# Shaping a Minibinder Against an Enoyl Reductase Domain

The target is an enoyl reductase (ER) domain-containing protein from leotiomyceta.

Target sequence: MPQDPEHQAAFLDGPQKPLRVGPTHTEKPRPGEVLIAVAAVAVNPVDWKIQDHGILIKEWPAILGEDVAGEIVEVGEGVTNFSKGQRVIGHALFFKSGELKHSGFQEFVICPQASVAALPDSISYEAGAVLPLSVSTAGVGLFQPNQLALDKPSTNPKKNGKTLLVWGGSSSVGTSAIQLGVAAGYDVITTASKKNFDLVKNLGATAVFDYSSPDAVAELVAELKKGAFAGAFDAIGLRESQHIIAQVMTELGGGHIATVLPPPEDLPPTVTSSTILAYTIISEYPEVGKAVWEDFLPQALKTGQFKPSPPEKVVGKGLDSLQTAFDQQKAGVSAAKIVVTL

Starting binder sequence: MKELEDKAREVLDEVFSEDTEKAKDHKEFTFEVLKNLVELIDNLEDEEKKERMIERFRKMLIMIRKSTKRYQTLDAKARKVLLWALVLHEEIMQ

This is the structural model for those sequences.
Amino acid sequence: MPQDPEHQAAFLDGPQKPLRVGPTHTEKPRPGEVLIAVAAVAVNPVDWKIQDHGILIKEWPAILGEDVAGEIVEVGEGVTNFSKGQRVIGHALFFKSGELKHSGFQEFVICPQASVAALPDSISYEAGAVLPLSVSTAGVGLFQPNQLALDKPSTNPKKNGKTLLVWGGSSSVGTSAIQLGVAAGYDVITTASKKNFDLVKNLGATAVFDYSSPDAVAELVAELKKGAFAGAFDAIGLRESQHIIAQVMTELGGGHIATVLPPPEDLPPTVTSSTILAYTIISEYPEVGKAVWEDFLPQALKTGQFKPSPPEKVVGKGLDSLQTAFDQQKAGVSAAKIVVTL
Amino acid sequence: MKELEDKAREVLDEVFSEDTEKAKDHKEFTFEVLKNLVELIDNLEDEEKKERMIERFRKMLIMIRKSTKRYQTLDAKARKVLLWALVLHEEIMQ
Repeated sequence: MPQDPEHQAAFLDGPQKPLRVGPTHTEKPRPGEVLIAVAAVAVNPVDWKIQDHGILIKEWPAILGEDVAGEIVEVGEGVTNFSKGQRVIGHALFFKSGELKHSGFQEFVICPQASVAALPDSISYEAGAVLPLSVSTAGVGLFQPNQLALDKPSTNPKKNGKTLLVWGGSSSVGTSAIQLGVAAGYDVITTASKKNFDLVKNLGATAVFDYSSPDAVAELVAELKKGAFAGAFDAIGLRESQHIIAQVMTELGGGHIATVLPPPEDLPPTVTSSTILAYTIISEYPEVGKAVWEDFLPQALKTGQFKPSPPEKVVGKGLDSLQTAFDQQKAGVSAAKIVVTL
Repeated sequence: MKELEDKAREVLDEVFSEDTEKAKDHKEFTFEVLKNLVELIDNLEDEEKKERMIERFRKMLIMIRKSTKRYQTLDAKARKVLLWALVLHEEIMQ
């Protein structure tokens, strides 16, 4: 028998170490999984934070990466919605499984079909790669029963008379939260810096305000009161943002914040908060995952109802460009998602 | 600083109370992470920052106990603990 095929991956050998490109085995997909030849990957803040701090990783070396776009090259038993040659985006689930084959920063990744969506020909792999983690993160926070528990998105949405606050609307997660909230029938009120007002309005936000304005709290309250307030999604997650959100919500009678980082311990008693774990959209709440990843996202991408956002910033080609991508993500980005092509 | 370690163990015993090998494995790993945070705090030279980080660690444990109740699986609970630890680690190292 010939040896199992091999491909290249970007390994992290421990905290405080640079990424190392080296060989790994190309495994076959299990039942319900697909194997993707990766064309583009995006870098997320968690990636360089793991490199710096090592927390979240039990065993070394690790392969990271949550966002992939590419072409299916093999499907596992029972997979009927995807076929070889199909263009897709995928939420790579290493953080759920702990198995290196499920990580995005390699030439071939295995994903469960539940976290994969068809990518229309009109969208490049680079643009598509900006979406997977942000769609899962927004989907969890908006729709899971243990989060905001909002109405699910539809390809033919009807207004429901409710308002939703999205804090940090021009971030990767924020742009997905706006679009999913609009697709679920909500009037989405958001915050962004003035330079990004057009971006968030073009994604369907009903109104946008600059949170640094001294009038921001009053303006947000006035706008959110125009419908039944459904809660807040905090795409920023800083202690300062959650306190300002809580101030707004106190004027509205309280409610719940779904947030991307741990909430502060001193929120007012009428305001509750929960931190999002993106992979629970597949694990604990597969019905939410189905509604977002299967029933909504492929059709919405095809029609343009849901758009890749923020714009991709391609910083290099090849796995050996990933360390530069980590460094740039750590230095900070504004309304852009860092992408590496393979 | 032993008191912080003891409190961390108490909280993790509650979070991972199931009598399974998976629960024991998660408890052991998350405790090792939290113990390392206590050691980092203990080694801070700036006494004012040290006192702030001790209080942040205590409050983190309260929030861990509270927030993990929202999750049904041991894997999600463990990931939640590790996310809180990562955030505090960043604050300690700043």

Every structure and binding effect described here is a computational prediction, not a measurement.

## The start of helix 4 and the loop before it

What should we expect from changing the binder's Ala76 to Ser, early in helix 4? Predicted binding improves on the starting design. Alanine only grazes the target's Leu277, Tyr279 and Glu284, whereas serine hydrogen-bonds to the last two. The binder's Gln72 and Thr73 lose backbone hydrogen bonds to Glu284, but a small hydroxyl serving two partners seems worth that price. This design becomes the incumbent, the one we build on.

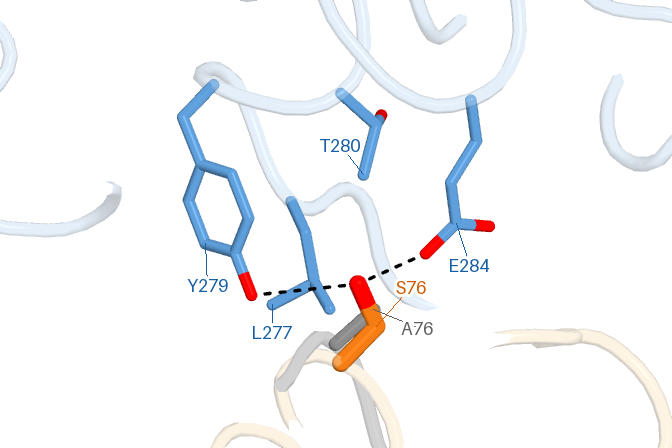
Ala76 to Ser, with the old side chain gray, the new one orange, and the target's Leu277, Tyr279, Thr280 and Glu284 blue. In every panel, a dashed line is a polar contact in that particular model; the text goes by what most predictions agree on, which may be fewer bonds.

Does Thr73 to Arg, in the binder's preceding loop, make the association less stable? Yes, the modelled association weakens. Arginine still rests against the target's Glu284, but threonine's hydrogen bond to it disappears and no salt bridge forms. An opposite charge is apparently no replacement for a well-placed hydroxyl.

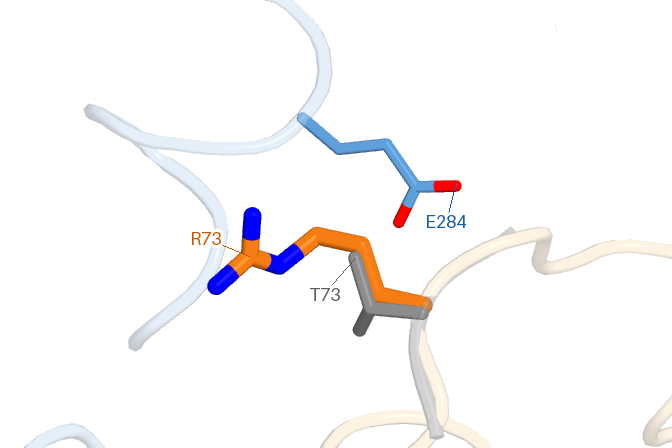
Thr73 to Arg beside the target's Glu284.

Would binding suffer with Asp25 to Glu in helix 2, plus Ser76 to Gln and Val87 to Phe in helix 4? Yes, predicted binding suffers badly. Gln76 keeps a hydrogen bond to the target's Glu284 but loses the one to Tyr279, and the binder's Thr73 lets go of Glu284. Phe87 adds the target's Leu261 to its Pro262 contact, while Glu25 finds no lasting partner. The longer side chain at 76 may disturb the polar network, though we cannot separate the three substitutions.

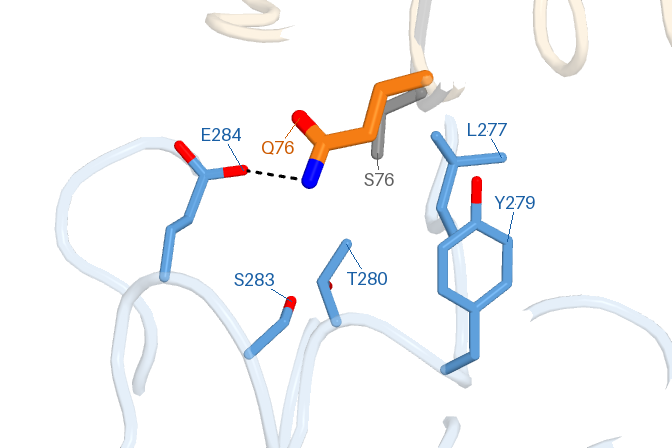
Ser76 to Gln among the target's Leu277, Tyr279, Thr280 and Glu284.

## Helix 4 against the target's His53 and Ile55

Does the binder lose or gain affinity with Leu86 to Phe? It loses a great deal of predicted affinity. Leucine nestles among the target's Lys49, His53, Ile55 and Leu56. Phenylalanine keeps the first three, but the binder's Leu82 and Ala85 both lose Ile55, suggesting that the bulky ring props the helix away.

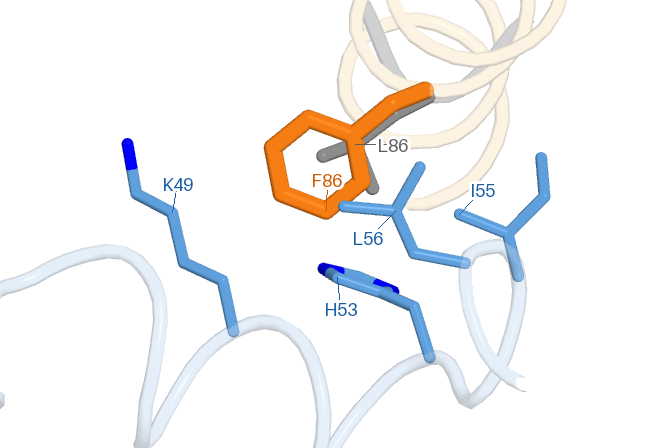
Leu86 to Phe with the target's Lys49, His53, Ile55 and Leu56.

Is binding better with Asp25 to Tyr in helix 2, together with Ala85 to Ser and His89 to Ser in helix 4? No, it is computed to be far worse. Tyr25 settles against the target's Lys58, and Ser85 still meets Ile55. Ser89 keeps a hydrogen bond to the target's His53 but, unlike histidine, misses Ile55. Poorer nonpolar cover for that isoleucine is a plausible cause, although no single substitution can be blamed.

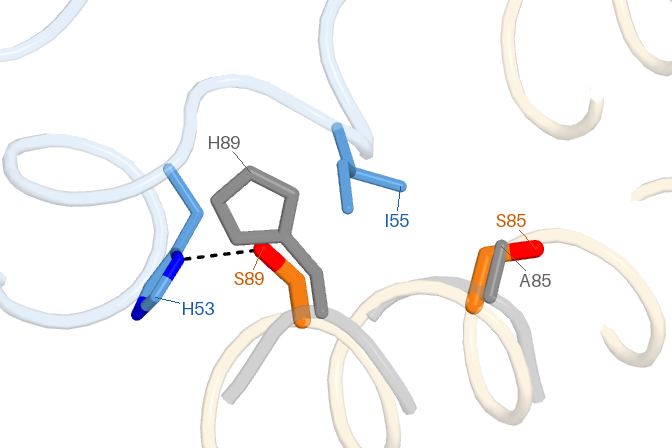
His89 to Ser and Ala85 to Ser beside the target's His53 and Ile55.

Can we regard Leu86 to Asp as beneficial? No, it is predicted to be highly detrimental. Aspartate hydrogen-bonds to the target's His53 and touches Ile55, but gives up Lys49 and Leu56. The binder's Ala85, His89 and Glu90 lose contacts too. A short, charged side chain is probably costly to bury where leucine fits.

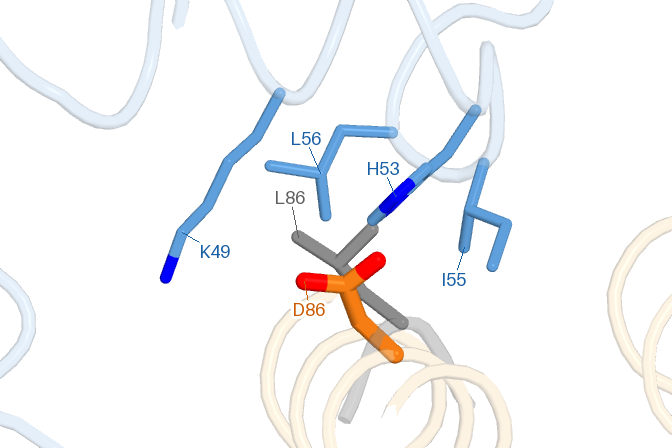
Leu86 to Asp with the target's Lys49, His53, Ile55 and Leu56.

## Helices 2 and 3 and the middle of helix 4

What do we expect from Phe29 to Gln, Lys59 to Asn and Arg79 to Asp, in helices 2, 3 and 4 respectively? Predicted binding is comparable, and the incumbent stays. Gln29 still lies against the target's Lys58, and Asn59 replaces a salt bridge to Glu265 with a hydrogen bond. Asp79 trades arginine's hydrogen bonds to the target's backbone at Leu56 and Phe95 for one to Tyr279. These positions may be tolerant, or their effects may cancel.

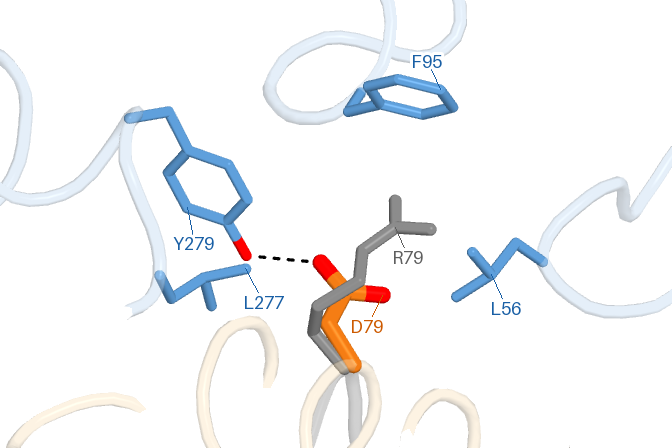
Arg79 to Asp among the target's Leu56, Phe95, Leu277 and Tyr279.

Does Leu82 to Gly, in helix 4, destabilize the complex? Yes, the computed association is less stable. Leucine presses against the target's Ile55 and Leu56, which glycine hardly reaches. The lost hydrophobic contact probably matters, and glycine may also loosen the helix.

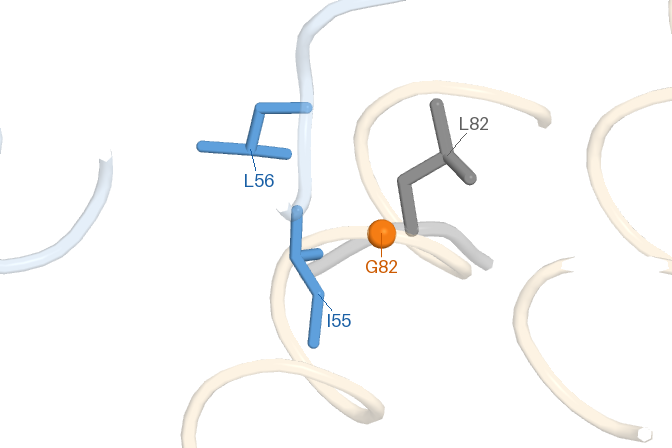
Leu82 to Gly opposite the target's Ile55 and Leu56.

If we change Arg56 to Glu in helix 3, does binding suffer? Yes, it is predicted to. The binder's arginine sits near the target's Arg239, so reversing the charge might seem helpful, yet glutamate only brushes it and forms no salt bridge. The contacts do not explain this loss.

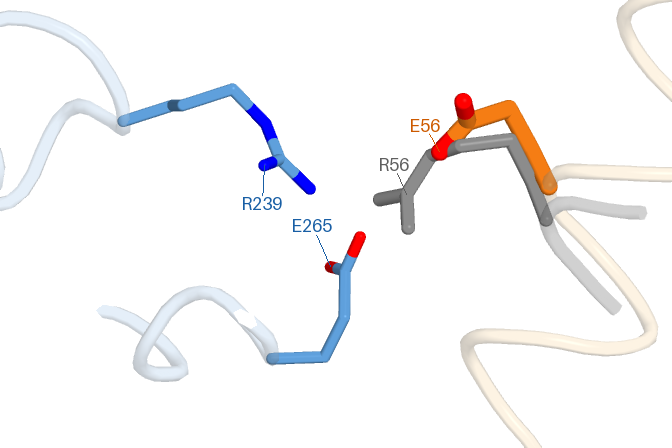
Arg56 to Glu with the target's Arg239 and Glu265.

## Along the length of helix 4

Is affinity lost or gained with Glu90 to Leu, near the end of helix 4? Expected affinity falls steeply. Glutamate lies against the target's Lys49 and His53 and forms a salt bridge with the lysine. Leucine retains only His53, and the binder's Leu82 and Ala85 slip off the target's Ile55. The charge pair seems to anchor this end of the helix.

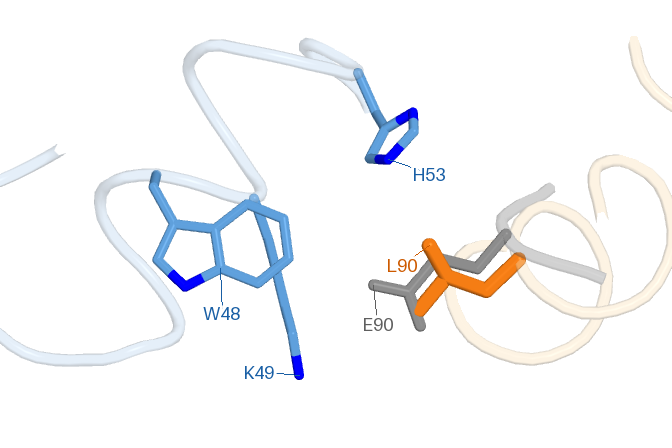
Glu90 to Leu near the target's Trp48, Lys49 and His53.

Does the binder beat the incumbent if Glu90 to Leu comes with Phe29 to Tyr and His89 to Ile? No, modelled binding is far worse. Tyr29 adds a hydrogen bond to the backbone of the target's Ile57, but Ile89 cannot hydrogen-bond to His53, and Leu90 touches Lys49 without pairing with its charge. The binder's Arg79 and Ala85 also shed contacts. The missing salt bridge is again a suspect, though it is not isolated here.

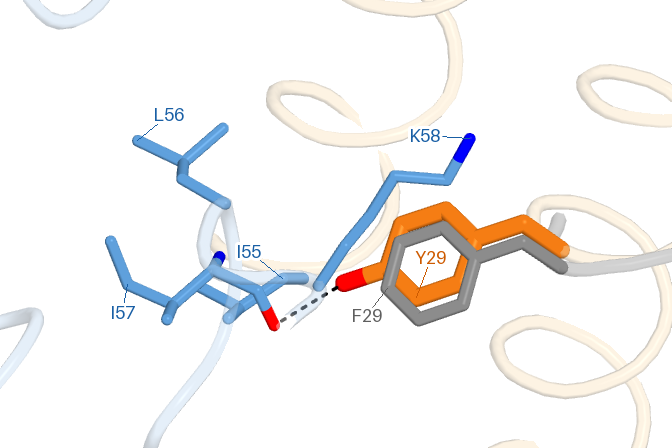
Phe29 to Tyr alongside the target's Ile55, Leu56, Ile57 and Lys58.

Is Ser76 to Glu beneficial for engaging the target? No, the prediction is that it is probably detrimental. Glutamate meets the target's Leu277, but forfeits serine's hydrogen bonds and brings a negative charge close to Glu284, which may repel it. The binder's Arg70 also parts from the target's Asn146 and Ser274.

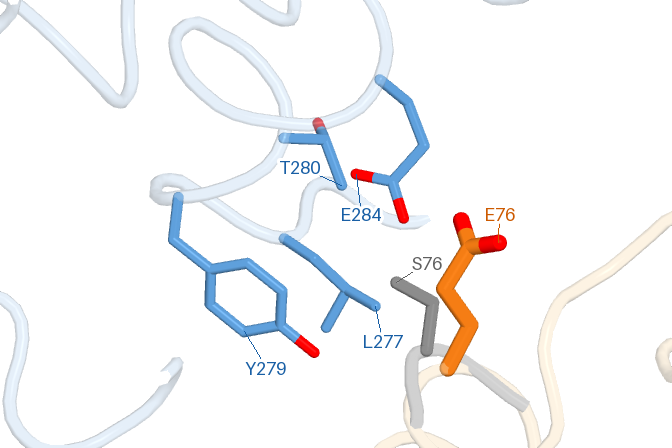
Ser76 to Glu among the target's Leu277, Tyr279, Thr280 and Glu284.

How should a design with Trp84 to Phe, Leu88 to Phe and His89 to Lys compare with the incumbent? Its predicted binding is better, and all three substitutions carry forward. Phe84 keeps tryptophan's contacts with the target's Pro262 and Pro263, while position 88 has no stable target contact before or after. Lys89 stays against the target's His53 and Ile55, now hydrogen-bonding to the backbone of His53. That bond may help, but the credit belongs to the set.

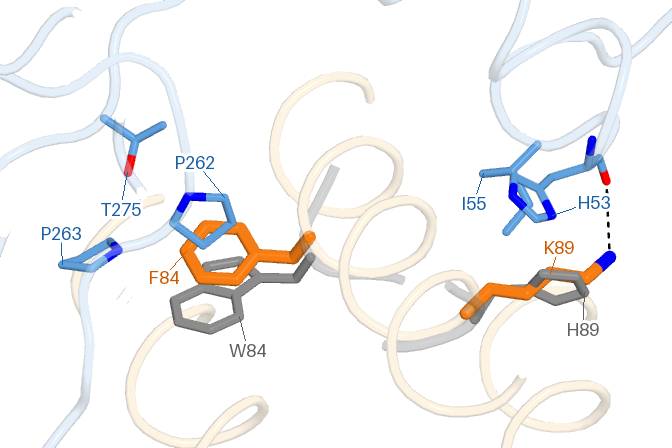
His89 to Lys and Trp84 to Phe with the target's His53, Ile55, Pro262 and Pro263.

Does Arg79 to Ile make the association less stable? No, computed stability is about the same, and the incumbent keeps arginine. Isoleucine loses the hydrogen bond to the backbone of the target's Phe95 but still meets Leu277 and Tyr279. Aspartate keeps those same neighbours, so arginine's backbone bonding looks dispensable.

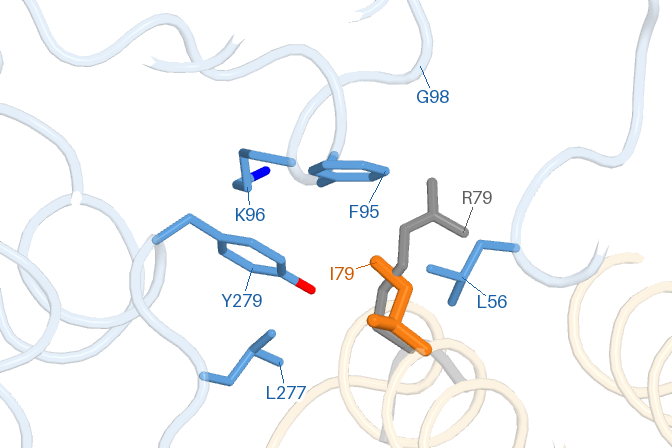
Arg79 to Ile among the target's Leu56, Phe95, Leu277 and Tyr279.

Would binding suffer with Lys80 to Leu? No, it is predicted to improve, and this design becomes the incumbent. Lysine hydrogen-bonds to the target's backbone at Thr275 and Ile276. Leucine gives up those bonds, stays against Thr275 and gains Leu277, so nonpolar contact seems to serve better here than a charged group. Elsewhere, the binder's Arg56 comes to rest on the target's Arg239, and its Asp25 loses a salt bridge to the target's Lys58.

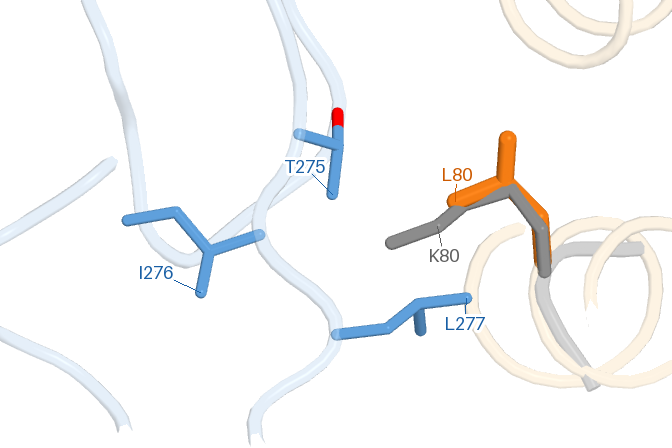
Lys80 to Leu beside the target's Thr275, Ile276 and Leu277.

Does Ser76 to Pro cost affinity or add to it? It costs a great deal of predicted affinity. The variant cannot be placed reliably on the target, so its contacts are unknown. Proline lacks the hydroxyl that bonds to the target's Tyr279 and Glu284, and its ring may distort the local backbone.

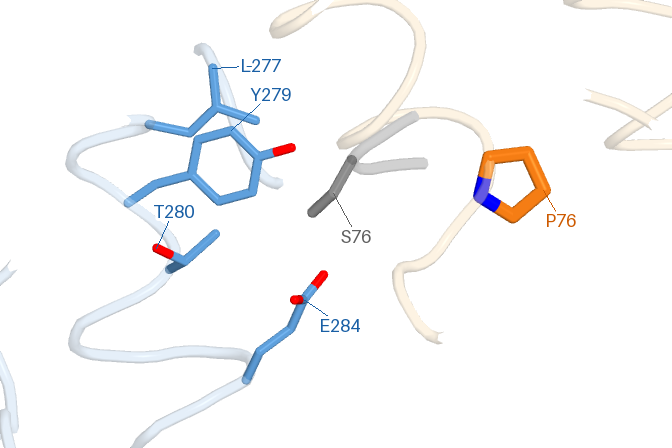
Ser76 to Pro, laid onto the earlier design's pose, with the target's Leu277, Tyr279, Thr280 and Glu284.

Does the binder hold the target better with Leu86 to Ile? No, expected binding is about the same, so leucine stays. Isoleucine keeps the target's Lys49, His53 and Ile55 but misses Leu56, and the binder's Asp25 regains its salt bridge to the target's Lys58. Set beside phenylalanine and aspartate, this suggests that size and aliphatic character matter more than reaching Leu56.

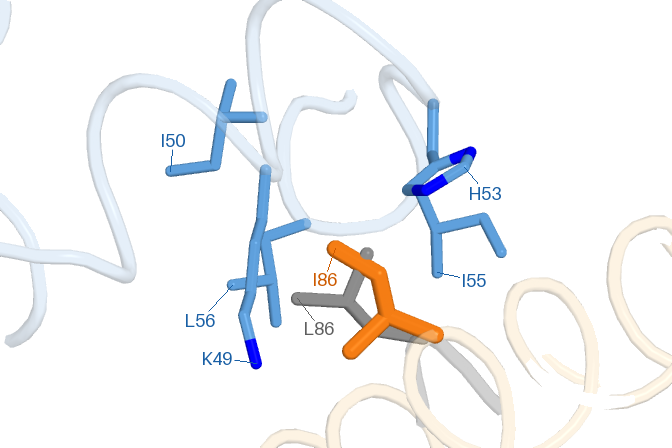
Leu86 to Ile with the target's Lys49, His53, Ile55 and Leu56.

## The whole interface

The best design carries Ala76 to Ser, Lys80 to Leu, Trp84 to Phe, Leu88 to Phe and His89 to Lys. It is predicted to bind far better than the start, with a confidently modelled interface.

Final binder sequence: MKELEDKAREVLDEVFSEDTEKAKDHKEFTFEVLKNLVELIDNLEDEEKKERMIERFRKMLIMIRKSTKRYQTLDSKARLVLLFALVFKEEIMQ

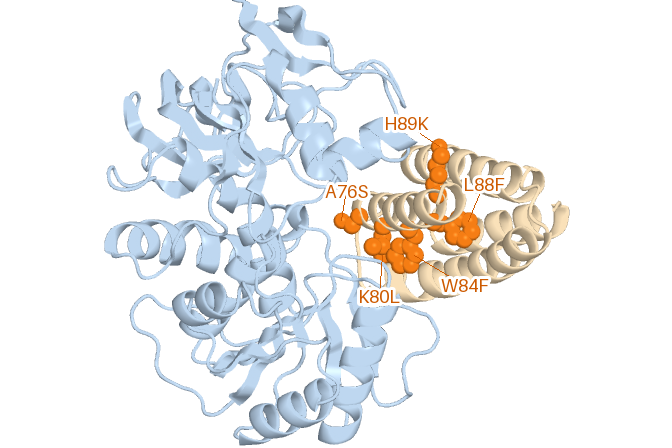
The final complex, with the target pale blue, the binder pale orange and the side chains that differ from the start as orange spheres.

So what does this target want from a binder? The predictions favor an interface carried largely by helix 4. Near its start, they favor small hydroxyl groups: Ser76 between the target's Tyr279 and Glu284, supported by the binder's Thr73. In the middle, they favor nonpolar side chains: Leu80 against the target's Thr275 and Leu277, Leu82 against its Ile55 and Leu56, and leucine or isoleucine at 86. Near the end, they favor Glu90 paired with the target's Lys49. The binder's Phe84, Phe88 and Lys89 are favored as a group, while position 79 appears tolerant.

The predictions argue against proline and probably longer side chains at 76, arginine at 73, glycine at 82, a bulky ring or an acid at 86, glutamate at 56, and trading the charge at 90 for leucine.